# Nanobody variants against a HigA antidote protein

The target was the HigA family addiction module antidote protein from Acidaminococcus.

Target sequence: MSNTIVYEDGTAFHPGSYLEDLLDDWQMTPAQFAHKLGKPLETVDQLLAGEIPVDLELASKLEEATEISAAAWLNLQFMFDEKVEAHKK

Starting nanobody, numbered sequentially along the chain: EVQLVESGGGLVQPGGSLTLSCAASGFTGGVYLMAWYRQAPGKKRELVAGISIAGRTSYMDSVKGRFTISRDNAKNSVYLQMNSLRAEDTAVYYCARLDPDPIDPFRDYTSWGQGTLVTVSS

The predicted pose of the binder on its target:
């Protein structure tokens, strides 16, 4: 479980960490969100845990289930990946 | 202000290829995402492909393996190579630049081009 990776010079936030905050604000359980998203609960649990990436297809479903654009979700994934890559070695 | 100008659209037969180009002008900055969207008649505008400033790419499933997004940061340009075109690819294609809000990444700003028409017909 880690949708957040802390480095000496900053933190990488997986899109799942933003989803976690959104669900908390909405007072919505992962199971309720899985129904809204049209995906199995396991997929939502993995996303919240930062265990699967947001690809374009998942980003599109996230847009339908939230009011946040697919491009914004995709960009969050790109930013996470770039931060992780910058700290390899 | 950012201005985006698409080109390269046209009429092509099924199985054919087109290359779309998008030239950006105006201010430069930390652009995190360039993207191609498309809108077919009677449908919502949909995200087709995205590319980060570092060159990471993502594609919708129906175009994966057929379309390639690329960018040339020196020319402030992004491209979409479209191969094996199908009738369902017919749409107006839009170039977009997504600029994240420095405080809230969900409050990003999107700049749009005027669109270029791609028609795939026999």
């Amino acid at each position: 479980m880690s949708n957040t990776i802390v480095y000496e010079d900053g933190t990488a936030f997986h899109p799942g960490s933003y989803l976690e905050d959104l669900l908390d604000d909405w007072q919505m359980t992962p199971a309720q969100f899985a129904h809204k998203l049209g995906k199995p609960l396991e997929t939502v649990d993995q996303l919240l845990a930062g265990e699967i990436p947001v690809d374009l297809e998942l980003a599109s479903k996230l847009e339908e289930a939230t009011e946040i654009s697919a491009a914004a979700w995709l960009n969050l994934q790109f930013m996470f990946d770039e931060k992780v890559e910058a700290h390899k070695k | 202000e950012v201005q985006l100008v698409e080109s390269g659209g046209g009429l092509v037969q099924p199985g054919g290829s087109l290359t779309l180009s998008c030239a950006a002008s105006g201010f430069t900055g930390g652009v995190y995402l360039m993207a191609w969207y498309r809108q077919a008649p009677g449908k919502k505008r949909e995200l087709v492909a995205g590319i980060s400033i570092a060159g990471r790419t993502s594609y919708m499933d129906s175009v994966k393996g057929r379309f390639t997004i690329s960018r040339d940061n020196a020319k402030n340009s992004v491209y979409l190579q479209m191969n094996s075109l199908r009738a369902e690819d017919t749409a107006v294609y839009y170039c977009a630049r997504l600029d994240p809000d420095p405080i809230d990444p969900f409050r990003d700003y999107t700049s749009w081009g005027q669109g270029t028409l791609v028609t795939v017909s026999s």

All structures and binding effects described here were computed, and none was measured.

## CDR2 and the target surface from Leu56 to Glu82

Changing binder Ser58 to Arg was predicted to be strongly unfavorable for binding. This CDR2 serine had hydrogen-bonded to the backbone of target Leu56 and rested against target Leu74 and Phe78. The variant could not be placed reliably, perhaps because a long, charged side chain did not fit beside those nonpolar residues.

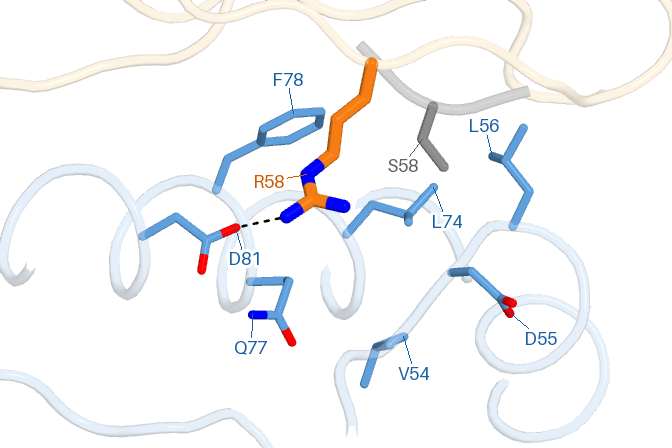
Ser58 to Arg near target Leu56, Leu74 and Phe78, with the old side chain gray, the new one orange and target residues blue. Throughout, dashed lines are the polar contacts of just the one model drawn; the text counts only contacts that most of the models share.

Ser52 to His together with Ala54 to His was expected to weaken binding. In the reference (the best design so far), Ser52 lay against target Phe78 and hydrogen-bonded to target Glu82, which Ala54 also touched. The new pose was uncertain. Two rings may have crowded this part of CDR2, but their effects could not be separated.

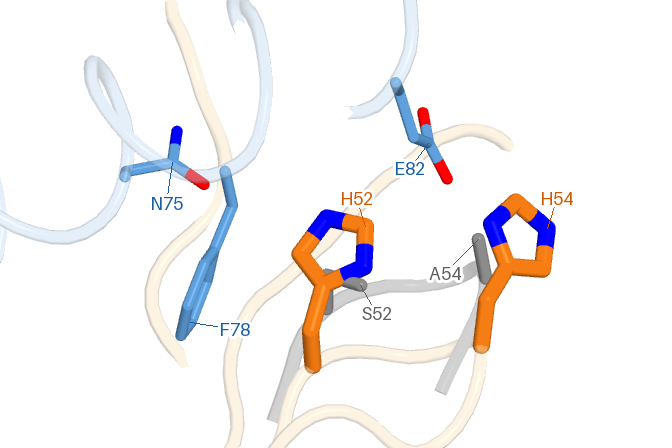
Ser52 to His and Ala54 to His, with target Asn75, Phe78 and Glu82.

Judged against the reference, Ser52 to Arg gave greatly diminished predicted binding. Arginine could in principle pair with target Glu82, the serine's partner, yet no dependable pose emerged. Room beside target Phe78 probably mattered more than complementary charge.

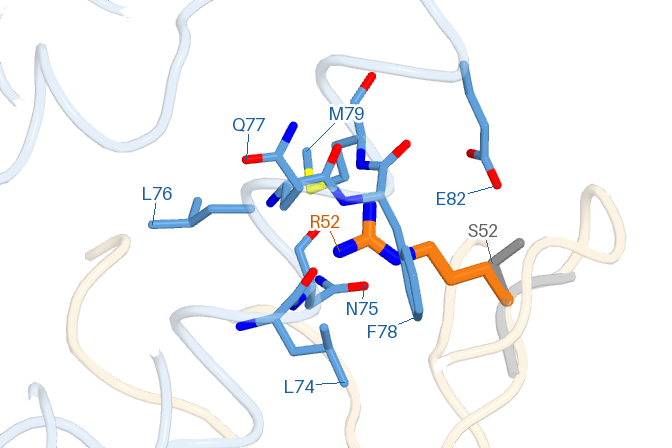
Ser52 to Arg laid onto the reference pose, near target Phe78 and Glu82.

When Ser58 was changed to Val, the computed outcome for binding was a decline. Valine is fairly small, but it is branched and has no hydroxyl to offer the backbone of target Leu56. The variant's contacts were unresolved, though the two changes at this position suggested that both size and hydrogen bonding counted.

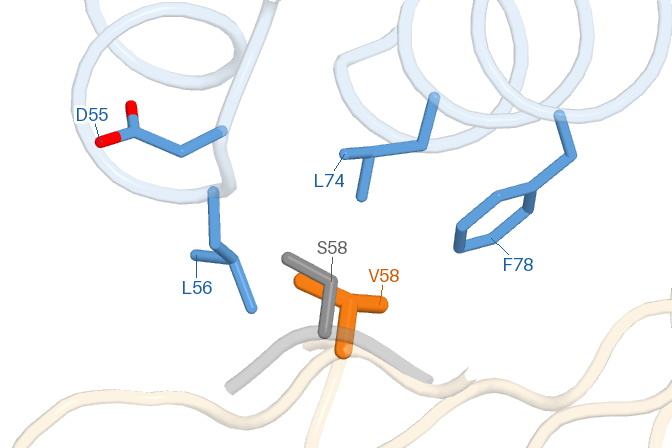
Ser58 to Val, with target Leu56, Leu74 and Phe78.

The Ala54 to Ser variant was predicted to bind about as well as the reference and was not kept. Serine preserved the contact with target Glu82 and added a hydrogen bond to it. That bond may only have replaced ones that both groups would otherwise make with water.

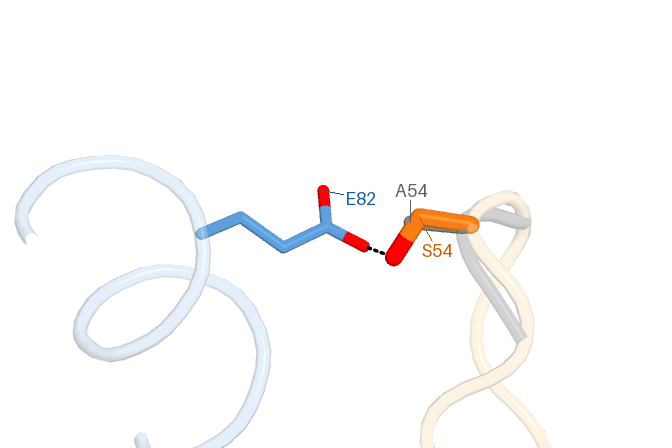
Ala54 to Ser beside target Glu82.

Tyr59 to Phe, also in CDR2, was neutral for modelled binding and was not carried forward. Either ring only grazed target Leu56, so the tyrosine hydroxyl appeared to contribute little.

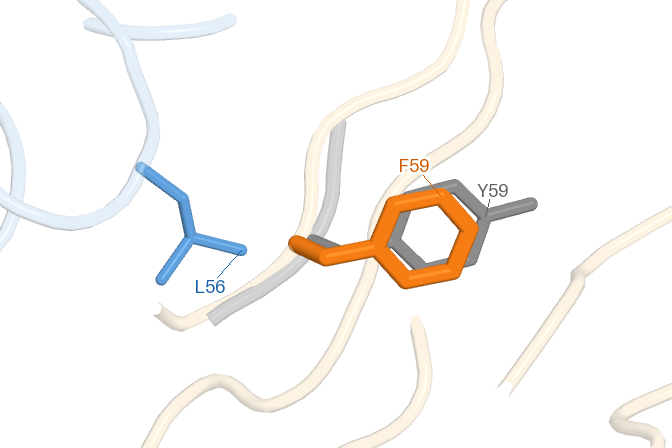
Tyr59 to Phe beside target Leu56.

## The three CDRs along the target helices

Leu33 to Ile, in CDR1, was expected to weaken binding. The leucine had fitted against Ala71, Asn75 and Phe78 along one face of a target helix. Isoleucine is equally large but branches nearer the backbone, which may have spoiled that fit, although there was no trustworthy pose to confirm it.

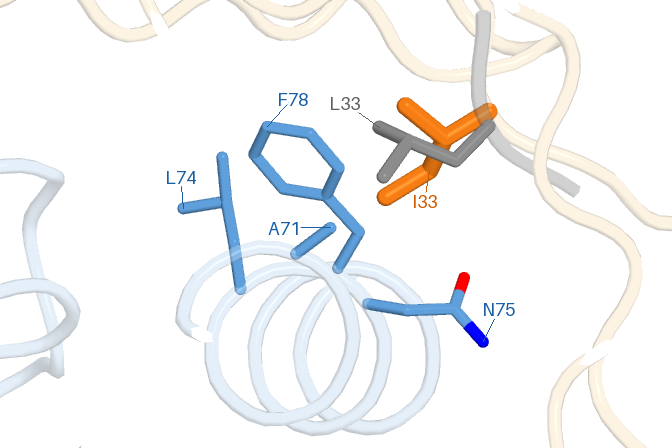
Leu33 to Ile, with target Ala71, Asn75 and Phe78.

Relative to the reference, Ser52 to Tyr with Arg56 to Asn sharply reduced predicted binding. Arg56, in CDR2, had lain across target Phe78, Asp81 and Glu82 and hydrogen-bonded to the Asp81 backbone. The variant's placement was unclear. Bulk at position 52 was again a plausible cause, and the shorter asparagine may also have lost contact.

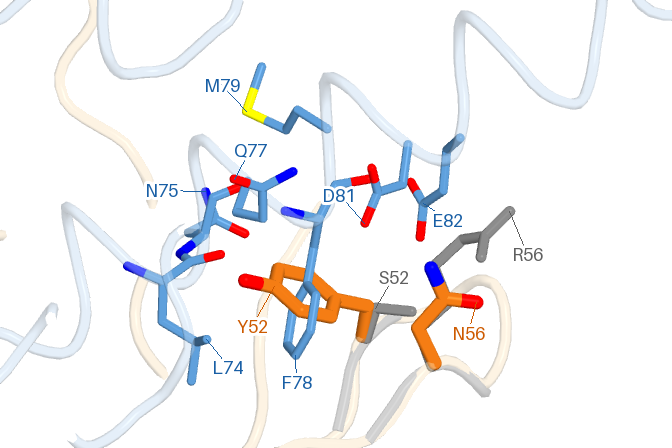
Ser52 to Tyr and Arg56 to Asn laid onto the reference pose, near target Phe78, Asp81 and Glu82.

The binder next received Arg56 to Leu and Phe106 to Asn, and computed binding declined. Phe106, in CDR3, had occupied a hydrophobic patch formed by target Tyr18, Ile68, Trp73 and Leu76, which a small amide would probably cover poorly. Without a reliable pose, that cost could not be distinguished from the cost of replacing the arginine.

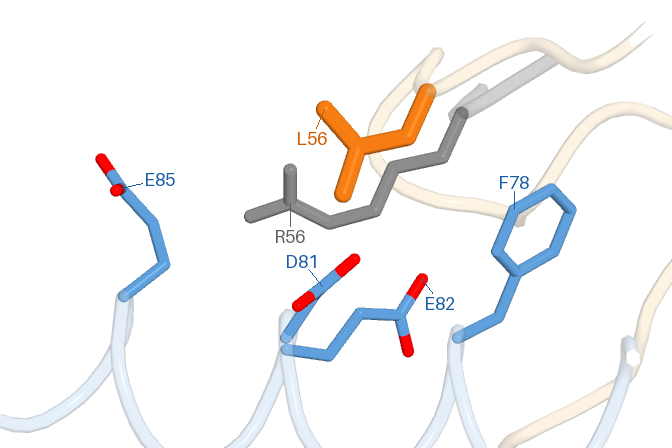
Binder Arg56 to Leu, with target Phe78, Asp81 and Glu82.

The variant with Ile51 to Leu and Ser52 to Asn was predicted to bind far worse. Ile51 had only brushed target Phe78, whereas Ser52 had engaged both it and target Glu82. No convincing complex was obtained. Even asparagine may have been too large at position 52, though the neighboring change could also have disturbed CDR2.

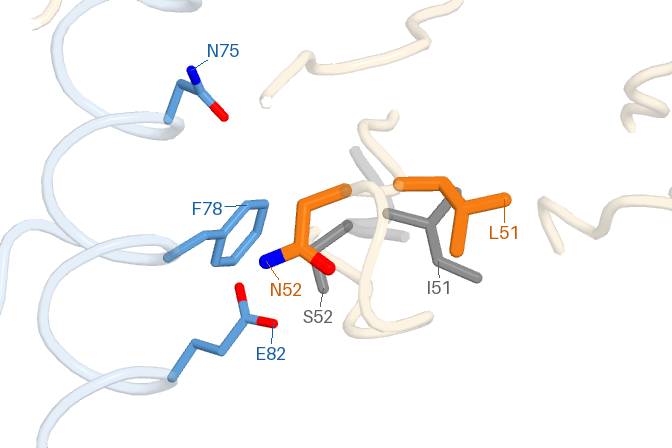
Ile51 to Leu and Ser52 to Asn, with target Asn75, Phe78 and Glu82.

Arg56 to His combined with Phe106 to Asp was unfavorable for modelled binding. The new contacts were again uncertain, but a carboxylate would likely be costly to bury against target Ile68, Trp73 and Leu76. Histidine might also have covered less of the target helix than arginine, so neither change could be blamed alone.

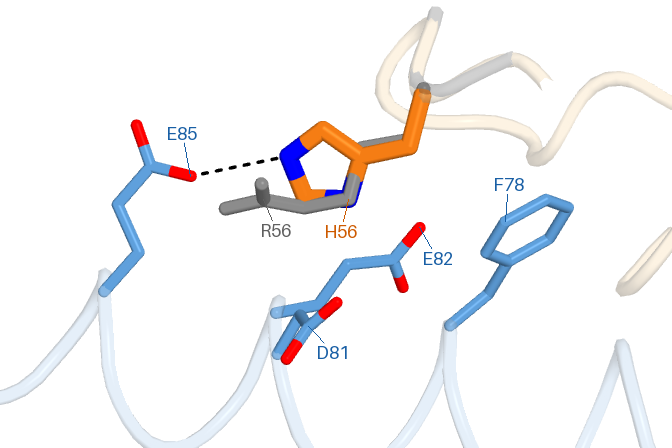
Arg56 to His, with target Phe78, Asp81 and Glu82.

Arg56 to Tyr with Pro100 to Phe was expected to strengthen binding, and this variant replaced the starting design as the reference. Tyrosine covered target Phe78, Asp81 and Glu82 as arginine had, but without the backbone hydrogen bond. In CDR3, Phe100 settled against target Asn75, which proline had scarcely reached. Ser52 also lost its hydrogen bond to target Glu82, so packing by one or both new rings apparently outweighed the polar losses.

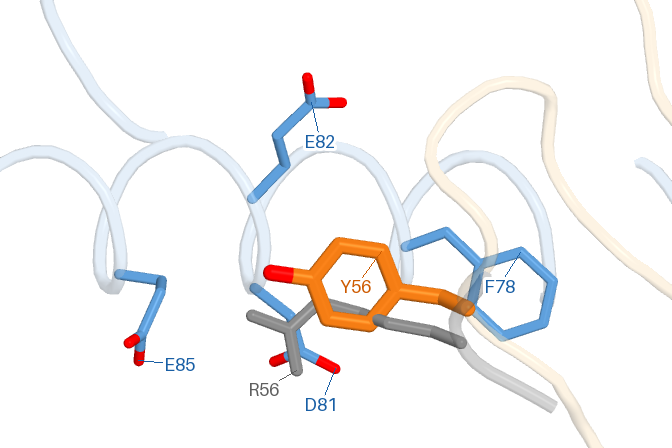
Arg56 to Tyr, with target Phe78, Asp81 and Glu82.

Against this new reference, Tyr56 to His diminished predicted binding. Histidine touched the same target residues and added a hydrogen bond to target Glu85. Elsewhere, binder Val31 met target Met79, binder Leu47 met target Ala71, and Ser52 regained its bond to target Glu82. These gains did not explain the decline. The larger tyrosine ring may simply have packed better.

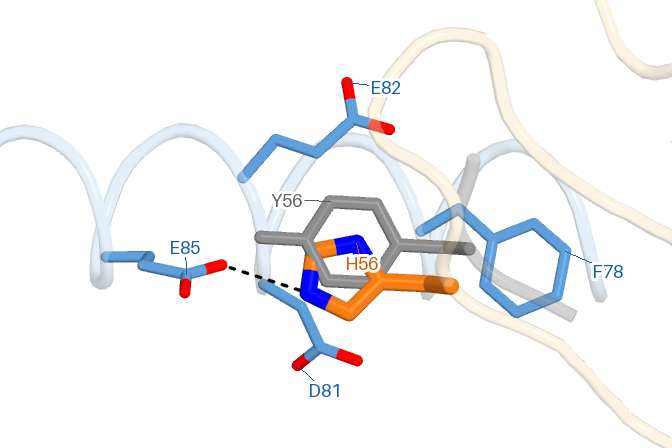
Tyr56 to His, with target Phe78, Asp81, Glu82 and Glu85.

When Tyr56 was changed to Ala, computed binding fell. Alanine still reached target Phe78 but no longer Asp81 or Glu82. Val31 again gained contact with target Met79, and the Ser52 hydrogen bond returned, but these evidently did not compensate. Both replacements of Tyr56 pointed to the value of a broad side chain across this helix.

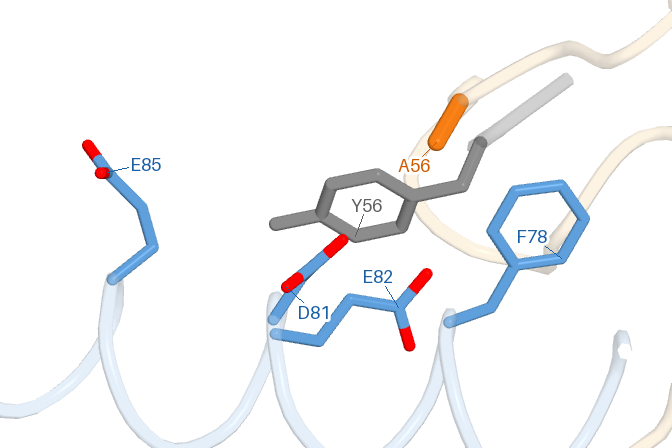
Tyr56 to Ala, with target Phe78, Asp81 and Glu82.

## The interface rim and neighboring loop positions

The Tyr59 to Ala variant was predicted to bind better and became the reference. Alanine, like tyrosine, made only glancing contact with target Leu56, so the contacts at this position offered no explanation. Since phenylalanine had been neutral, removing the ring may have helped CDR2 settle.

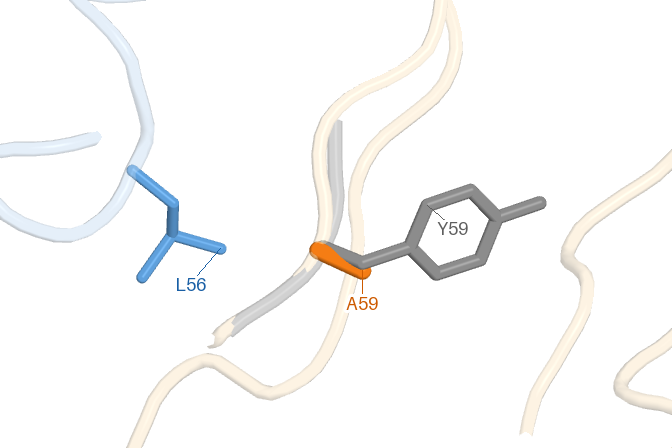
Tyr59 to Ala beside target Leu56.

Ser52 to Met with Tyr56 to Leu was strongly unfavorable for modelled binding. In the reference, both residues touched target Phe78, and Tyr56 now also hydrogen-bonded to the backbone of target Asp81. The variant had no well-defined pose. Its result matched the losses seen whenever position 52 was enlarged, though removing the tyrosine probably contributed.

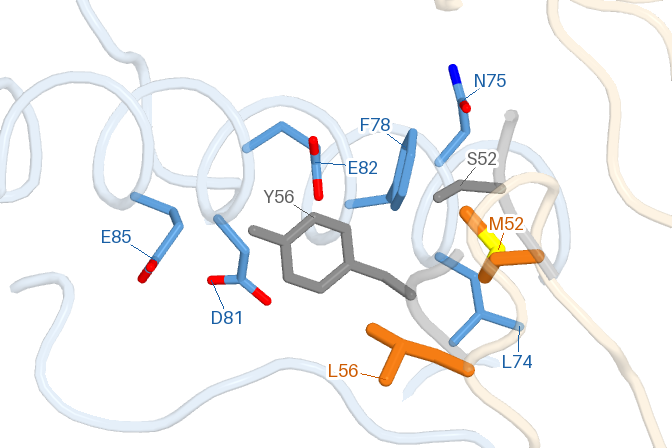
Binder Ser52 to Met and Tyr56 to Leu, with target Phe78, Asp81 and Glu82.

Val31 to Asn with Leu98 to Val was expected to strengthen binding, and both changes were kept. Position 31, in CDR1, remained at the fringe of target Asn75 and Met79, while position 98, in CDR3, still rested on target Ala71. The contacts therefore did not account for the gain. A polar residue may have suited the rim, or a shorter one may have fitted better in CDR3, but neither was tried alone.

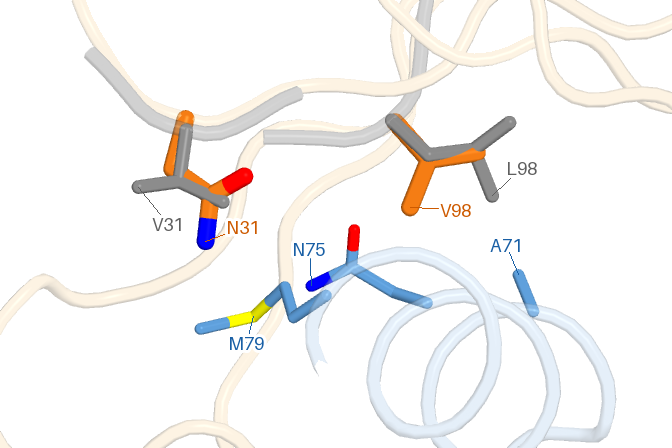
Val31 to Asn and Leu98 to Val, with target Ala71, Asn75 and Met79.

## The whole interface

The best design carried Val31 to Asn, Arg56 to Tyr, Tyr59 to Ala, Leu98 to Val and Pro100 to Phe. It was predicted to bind far better than the starting nanobody, and its interface was modelled with confidence.

Final sequence: EVQLVESGGGLVQPGGSLTLSCAASGFTGGNYLMAWYRQAPGKKRELVAGISIAGYTSAMDSVKGRFTISRDNAKNSVYLQMNSLRAEDTAVYYCARVDFDPIDPFRDYTSWGQGTLVTVSS

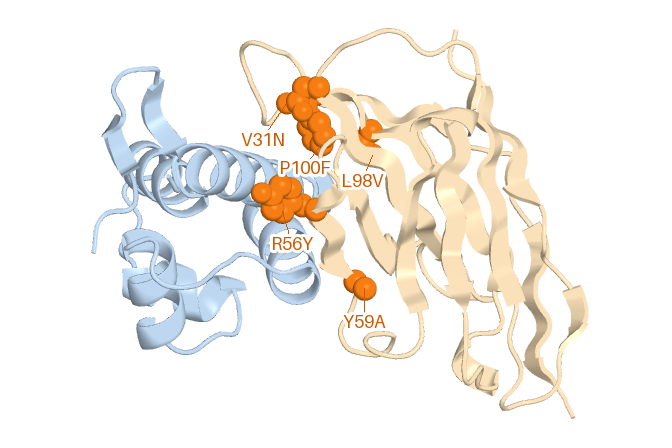
The final complex, with the target pale blue, the binder pale orange and side chains that differ from the start as orange spheres.

The predictions favored a binder that fitted closely around target Phe78, using leucine at position 33, small serines at 52 and 58, and a broad tyrosine at 56. Ser58 and Tyr56 also hydrogen-bonded to the target backbone. In CDR3, the favored design placed nonpolar Val98 and Phe100 over the surface formed by target Ala71, Ala72 and Asn75. Pro105 and Phe106 covered the hydrophobic patch around target Tyr18 and Leu76, and Asp108 hydrogen-bonded to target Ser69. Framework Leu47 added contact with target Leu56 and Ala70. At the edges, binder position 54 accepted alanine or serine, and position 59 did better with alanine than with a ring.

The predictions disfavored larger residues at binder positions 52 and 58, isoleucine at 33, and smaller replacements for Tyr56. Polar residues at 106 also fared poorly, though they were tried only alongside changes at 56. Overall, the modelled interface appeared to reward close fit more than extra hydrogen bonds to the target's acidic side chains.